# Redesigning a minibinder against a VapC toxin

The starting design was a 63-residue minibinder set against a largely helical face of a VapC family toxin, from a type II toxin-antitoxin system of *Candidatus* Thioglobus. All structures and effects on binding are computed, and should be read as plausible estimates rather than measurements.

Target sequence: MVIALFDTNILIDYLNGRAEAKDTIERYDQIAISIISYMEVMVGVDQNNKKSVEDFLNSFQIFNFDEKMADEIVSARTSLSIKLPDAIILATARKYKATLITRNYKDFPENIKGVVIPYQLEN

Starting binder: MNEKFKAQFENLMGLLDKLADKFGSEDFKEFKEFLKKKKEEGEDPFELFKEFAEFLEEMRDKF

Predicted complex (target, then binder):
Amino acid sequence: MVIALFDTNILIDYLNGRAEAKDTIERYDQIAISIISYMEVMVGVDQNNKKSVEDFLNSFQIFNFDEKMADEIVSARTSLSIKLPDAIILATARKYKATLITRNYKDFPENIKGVVIPYQLEN
Amino acid sequence: MNEKFKAQFENLMGLLDKLADKFGSEDFKEFKEFLKKKKEEGEDPFELFKEFAEFLEEMRDKF
């Protein structure tokens, strides 16, 4: 059983109506997001859309921070040279034994274990 | 929403302490004190986590 952890950009793509994001999310039976991604999406939401976006986000498992993640974050930053924001998300995925789904291909080493880049957009 | 994230503030404080130690960096300690001050000033947990996301982006290349 594979748990997919989606980064913020995949969520934004979905909310903007991108078929690529919808198709990607639908590939997985177990879907999750970090609490940071939840917060980042909700900050930008108009009052008219707030309910529907909350319903969407609440369909995901929401993975929380844990001080025990510190070793994973440091390892990602120092051993793999992954930037700090991405290191937090990758550490979250590894803590919960999830696969990180992101389109941020430039910030991850090629063929990194546990990271899937399902599509690319220009921008 | 606030109650869901209240316990996560304590987890965030613990994470910032651990990261400060492991990176040997004052930035995480300074940011922890900044967040504690904002919480004491009554800023809701939603905004506190937004501040954290912004901090991570500012520190993107630093460590």

The binder's first helix ran past target N64 and F65 and on to A70, I73 and V74. Its third helix covered target I36, M39 and V43, and its tail reached target K83 to P85. Every mutation below was made in the binder and compared with the current lead, initially this design.

## Variant 1: K4→V + G14→K

With K4→V + G14→K, the binder was predicted to hold the target about as firmly as before. K4 had only grazed target N58 and I62, and valine made no lasting contact. K14 rested against target E67, which glycine had hardly reached, but the pair brought no net benefit and was dropped.

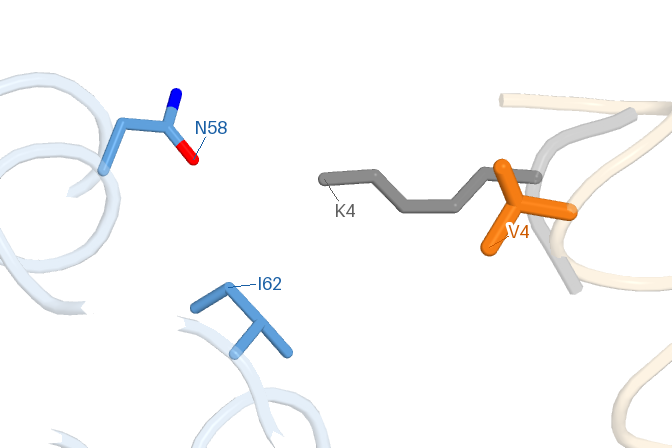
K4→V beside target N58 and I62, with the old side chain in gray, the new one in orange and target residues in blue. Each close-up shows one of several predicted models, with close polar atoms joined by dashes; the text goes by what most predictions agree on, which may be fewer bonds.

## Variant 2: F5→H + F46→A

For F5→H + F46→A, the prediction was no real difference. In the first helix, histidine kept little of F5's contact with target M39. In the third, alanine still met M39 but lost target M42. Neither phenylalanine appeared essential, and the lead was unchanged.

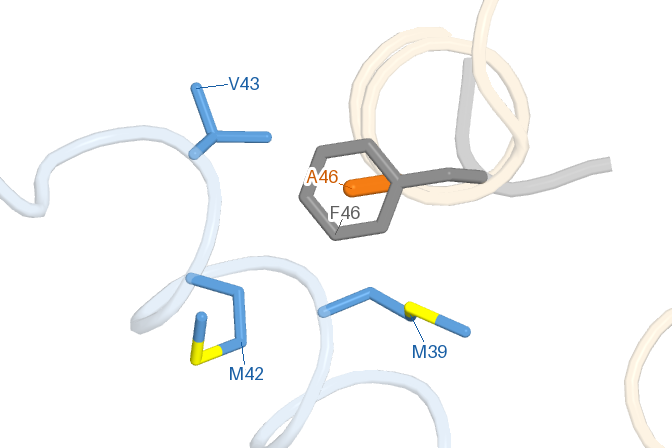
F46→A with target M39, M42 and V43.

## Variant 3: G14→L + F46→I

The predicted effect of G14→L + F46→I on binding was negligible. Leucine reached target E67, while isoleucine, like alanine before it, kept target M39 and gave up M42. Both positions seemed tolerant, and neither mutation was kept.

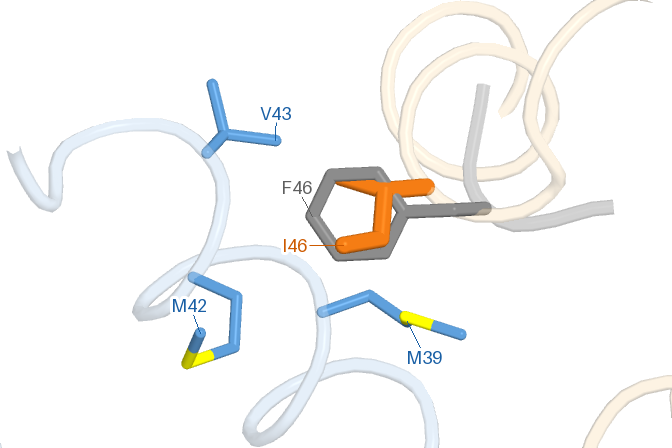
F46→I with target M39, M42 and V43.

## Variant 4: L19→A + E57→R

The L19→A + E57→R variant was a weaker predicted binder than the current lead. L19 had lain against target A70 and I73, whereas alanine merely brushed V74, and binder K22 lost its salt bridge to target D71. R57, in the third helix, gained contact with target E40. Lost nonpolar packing was the likelier cause, though the mutations were not separated.

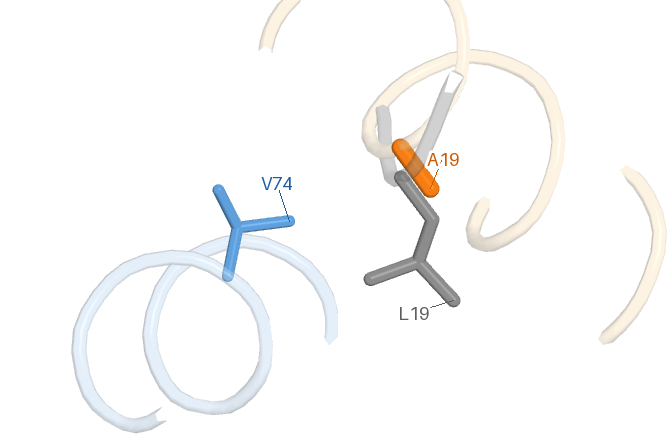
L19→A near target V74, with the old binder laid onto the new pose.

## Variant 5: M1→F + R60→I

With M1→F + R60→I, the modelled binder held the target less firmly. At the N terminus, phenylalanine loosened the contact with target Y38. In the tail, R60 had touched target K83 and P85, shared a backbone hydrogen bond with L84 and formed a salt bridge with D107. Isoleucine kept only the K83 contact, and binder D61 lost its salt bridge to that residue, suggesting that the tail had loosened.

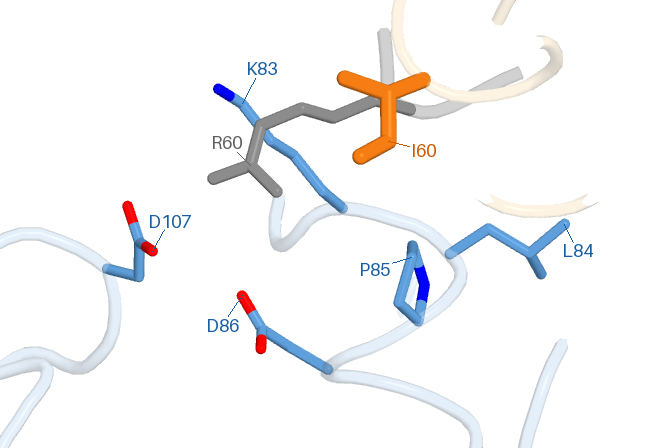
R60→I with target K83, L84, P85, D86 and D107.

## Variant 6: L19→S

For L19→S, the prediction was far worse. The model could no longer place the binder reliably, so no new contacts could be read. This single mutation showed that position 19 mattered, presumably because a small polar side chain, like the small alanine, cannot cover target A70 and I73 as leucine does.

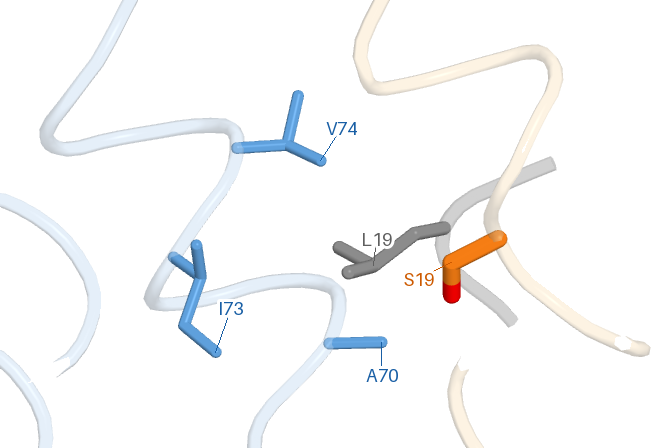
L19→S with target A70, I73 and V74.

## Variant 7: Q8→T + L15→V

The predicted effect of Q8→T + L15→V on binding was unfavorable. Threonine hydrogen-bonded to target N64 but lost glutamine's bond to the target F65 backbone. Valine left target A70 and I73 for F65 and D66, keeping E67, and binder L19 and K22 also lost A70. Either shortened side chain could have unsettled the first helix.

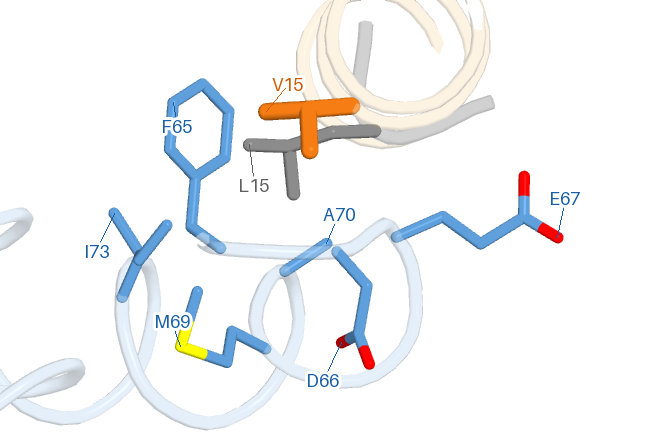
L15→V with target F65, D66, E67, M69, A70 and I73.

## Variant 8: K4→L + F49→L

The K4→L + F49→L variant was a stronger predicted binder and became the current lead. L4 packed against target I62, a nonpolar contact that neither lysine nor valine had secured. In the third helix, L49 kept target M39 but lost F65, while binder K50 and A53 gained M39. The smaller residue may have let this helix settle closer, although either mutation could account for the gain.

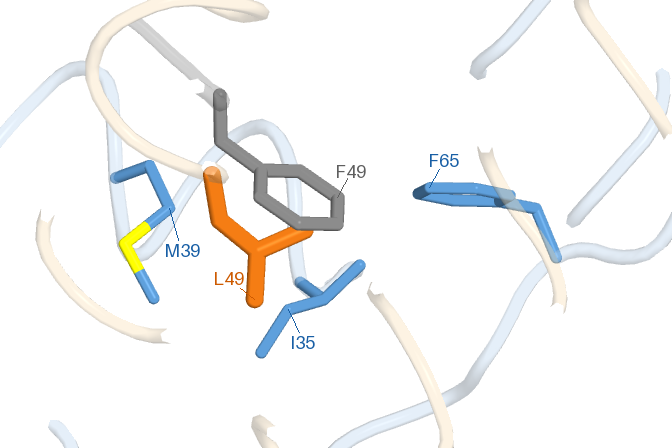
F49→L with target I35, M39 and F65.

## Variant 9: G14→K + L56→V

With G14→K + L56→V, the binder was expected to hold the target more firmly, and both mutations were carried forward. K14 again met target E67. In the third helix, valine kept leucine's contacts with target I36, L84, P85 and I88, and binder F52 gained I88. Binder R60 lost salt bridges to target D86 and D107 but regained its backbone hydrogen bond with L84. A snugger fit around valine was plausible, though untested on its own.

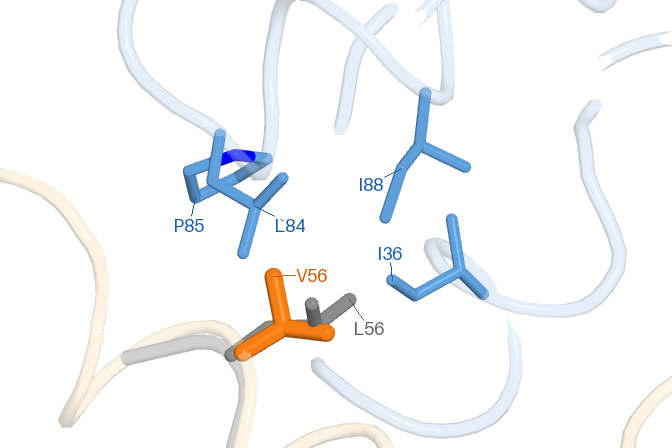
L56→V with target I36, L84, P85 and I88.

## Variant 10: A7→E + Q8→N

For A7→E + Q8→N, the prediction was better, making this the current lead. E7 added a hydrogen bond to target N64, where alanine had made no stable contact. N8 preserved glutamine's hydrogen bonds to target N64 and the F65 backbone, and also packed against F65. The shorter amide may have suited a close approach to this loop.

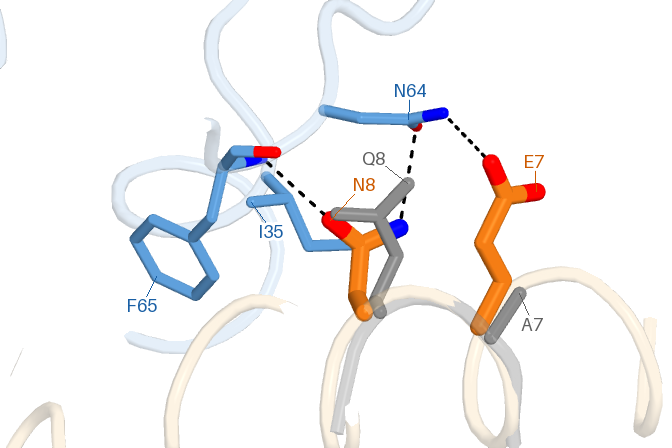
Q8→N and A7→E with target I35, N64 and F65.

## Variant 11: K14→E

The predicted effect of K14→E on binding was negligible, and lysine stayed. Glutamate put a negative charge near target E67, which would ordinarily be repulsive. The tolerance of this reversal suggested that charge at position 14 contributed little.

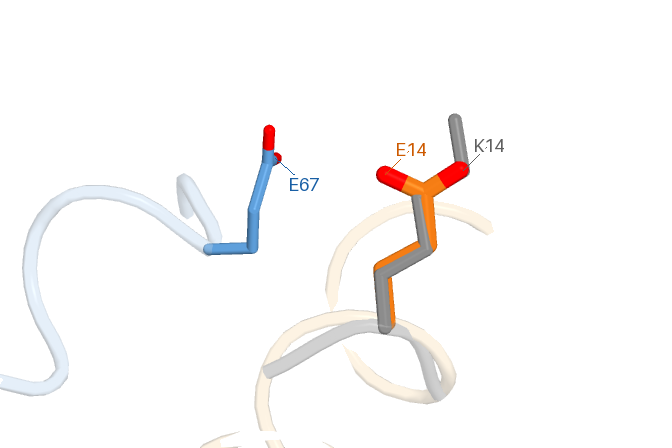
K14→E beside target E67.

## Variant 12: N8→Q + K14→G

The N8→Q + K14→G variant, which restored two starting residues, was a weaker predicted binder than the current lead. Glutamine kept the hydrogen bonds but lost the packing against target F65, and glycine withdrew from target E67. Binder L4 also lost target I62, and E7 its bond to target N64. Given the tolerance at position 14, position 8 was the likelier source.

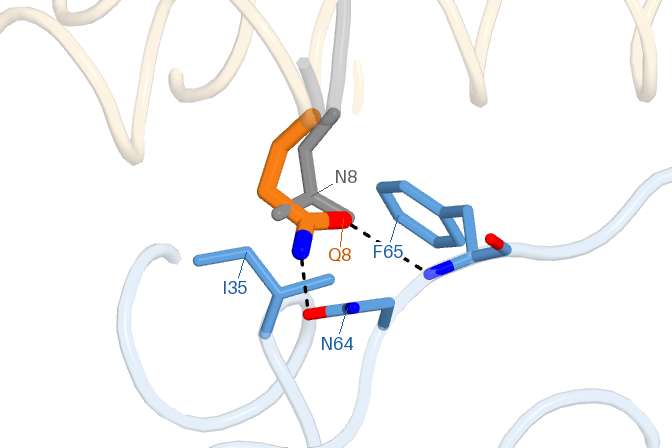
N8→Q with target I35, N64 and F65.

## Variant 13: K22→H + K50→Y

With K22→H + K50→Y, the modelled binder held the target less firmly. At position 22, histidine replaced the salt bridge to target D71 with a hydrogen bond and lost A70. At position 50, tyrosine kept target V43 but traded M39 for E40. Lysine's flexible chain and charged tip may have fitted better than a ring at either site.

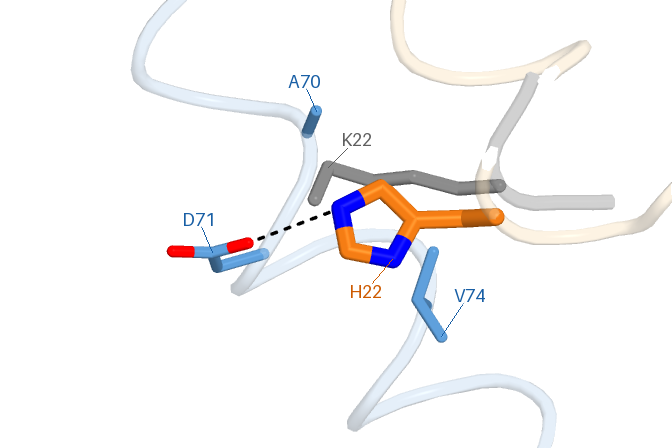
K22→H with target A70, D71 and V74.

## Variant 14: L12→F + F63→N

For L12→F + F63→N, the prediction was far worse. F12 kept target F65 and added I35 and I36, but binder M1, L4 and F5 each lost a contact, as though the larger ring had wedged the first helix outward. At the C terminus, asparagine lost a backbone hydrogen bond to target R77. Either mutation could have been responsible.

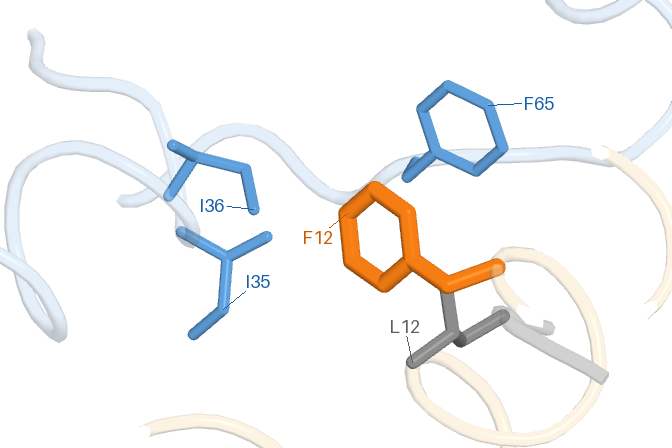
L12→F with target I35, I36 and F65.

## Variant 15: L15→V + V56→M

The predicted effect of L15→V + V56→M on binding was strongly unfavorable. V15 kept target E67 and A70 but lost M69 and I73. M56, despite its length, lost target L84 and I88. Both nonpolar patches were less well covered, and valine at position 15 had again accompanied a decline, though never in isolation.

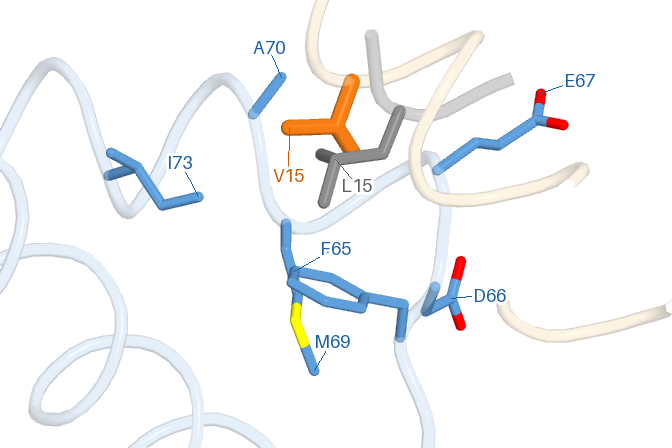
L15→V with target F65, D66, E67, M69, A70 and I73.

## Variant 16: M59→K

The M59→K variant was a stronger predicted binder and became the current lead. Both residues, late in the third helix, only skimmed target L84, so direct contact did not explain the gain. Elsewhere, binder L15 gained target F65 and binder F23 gained target T78, hinting at a small shift in pose.

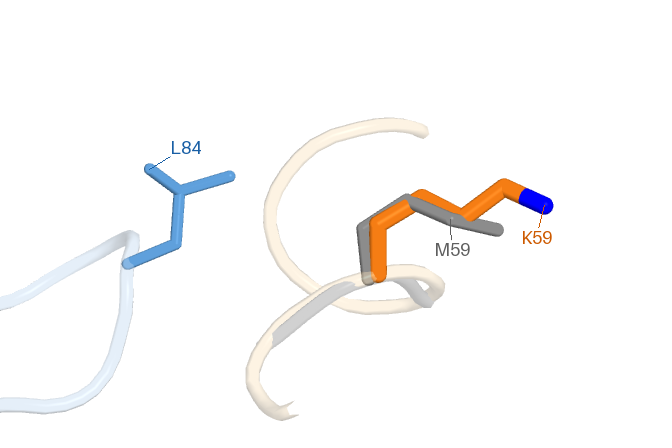
M59→K near target L84.

## Variant 17: M1→L + L49→M

With M1→L + L49→M, the binder was expected to hold the target much less firmly. L1 met target Y38 instead of N58. M49 added target I35 and F65 to its M39 contact, but binder N8 lost target F65, K50 lost M39 and F52 lost I88. Methionine may have displaced its neighbors, although the N-terminal mutation could also have contributed.

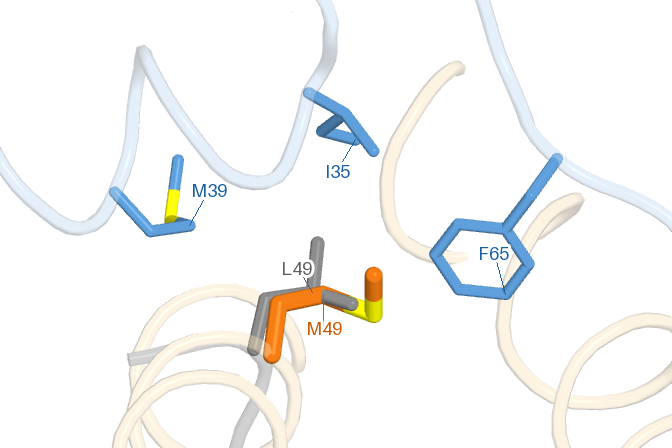
L49→M with target I35, M39 and F65.

## Variant 18: E7→T

For E7→T, the prediction was no real difference, and glutamate stayed. Threonine hardly reached target N64 and lost the hydrogen bond. That bond therefore seemed dispensable, pointing to N8 as the more useful mutation in variant 10.

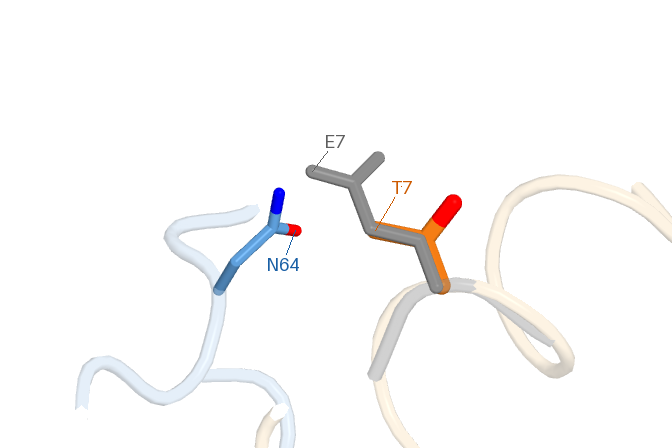
E7→T beside target N64.

## The resulting design

Variant 16 was the best overall, carrying K4→L + A7→E + Q8→N + G14→K + F49→L + L56→V + M59→K. Its predicted binding was far better than that of the starting design, and its interface was modelled with confidence.

Final binder: MNELFKENFENLMKLLDKLADKFGSEDFKEFKEFLKKKKEEGEDPFELLKEFAEFVEEKRDKF

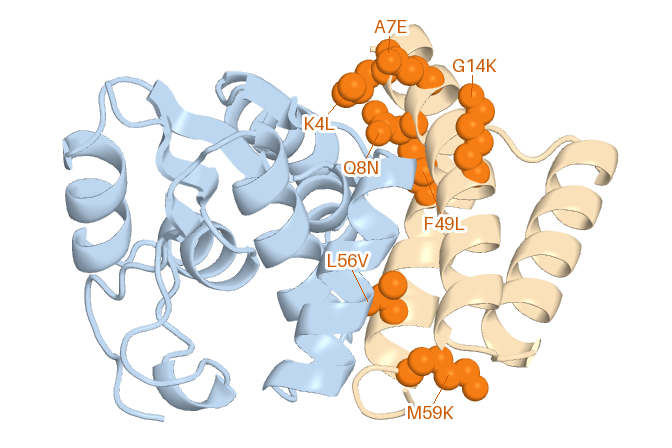
The whole final complex, with the target in pale blue, the binder in pale orange and side chains that differ from the start as orange spheres.

## What this target wants

Along the first helix, the predictions favored leucines at binder positions 15 and 19 over target A70 and I73, with the firmest evidence at 19. They also favored asparagine at 8 against the target N64 and F65 loop, leucine at 12 against F65, and lysine at 22 to pair with D71. Leucine at 4 supplied a nonpolar contact with target I62.

Along the third helix, they favored compact nonpolar residues: leucine at 49 against target M39, and valine at 56 among target I36, L84, P85 and I88. Lysine was preferred at 59, and the best designs retained K50 and the tail's R60. Positions 7, 14 and 46 were tolerant.

The clearest thing to avoid was a small or polar residue at 19. Valine at 15, rings at 12, 22 or 50, methionine at 49 or 56, and isoleucine at 60 were also suspect, though each was tried only alongside another mutation. Overall, the predictions favored side chains that fitted their own patch while leaving their neighbors' contacts intact.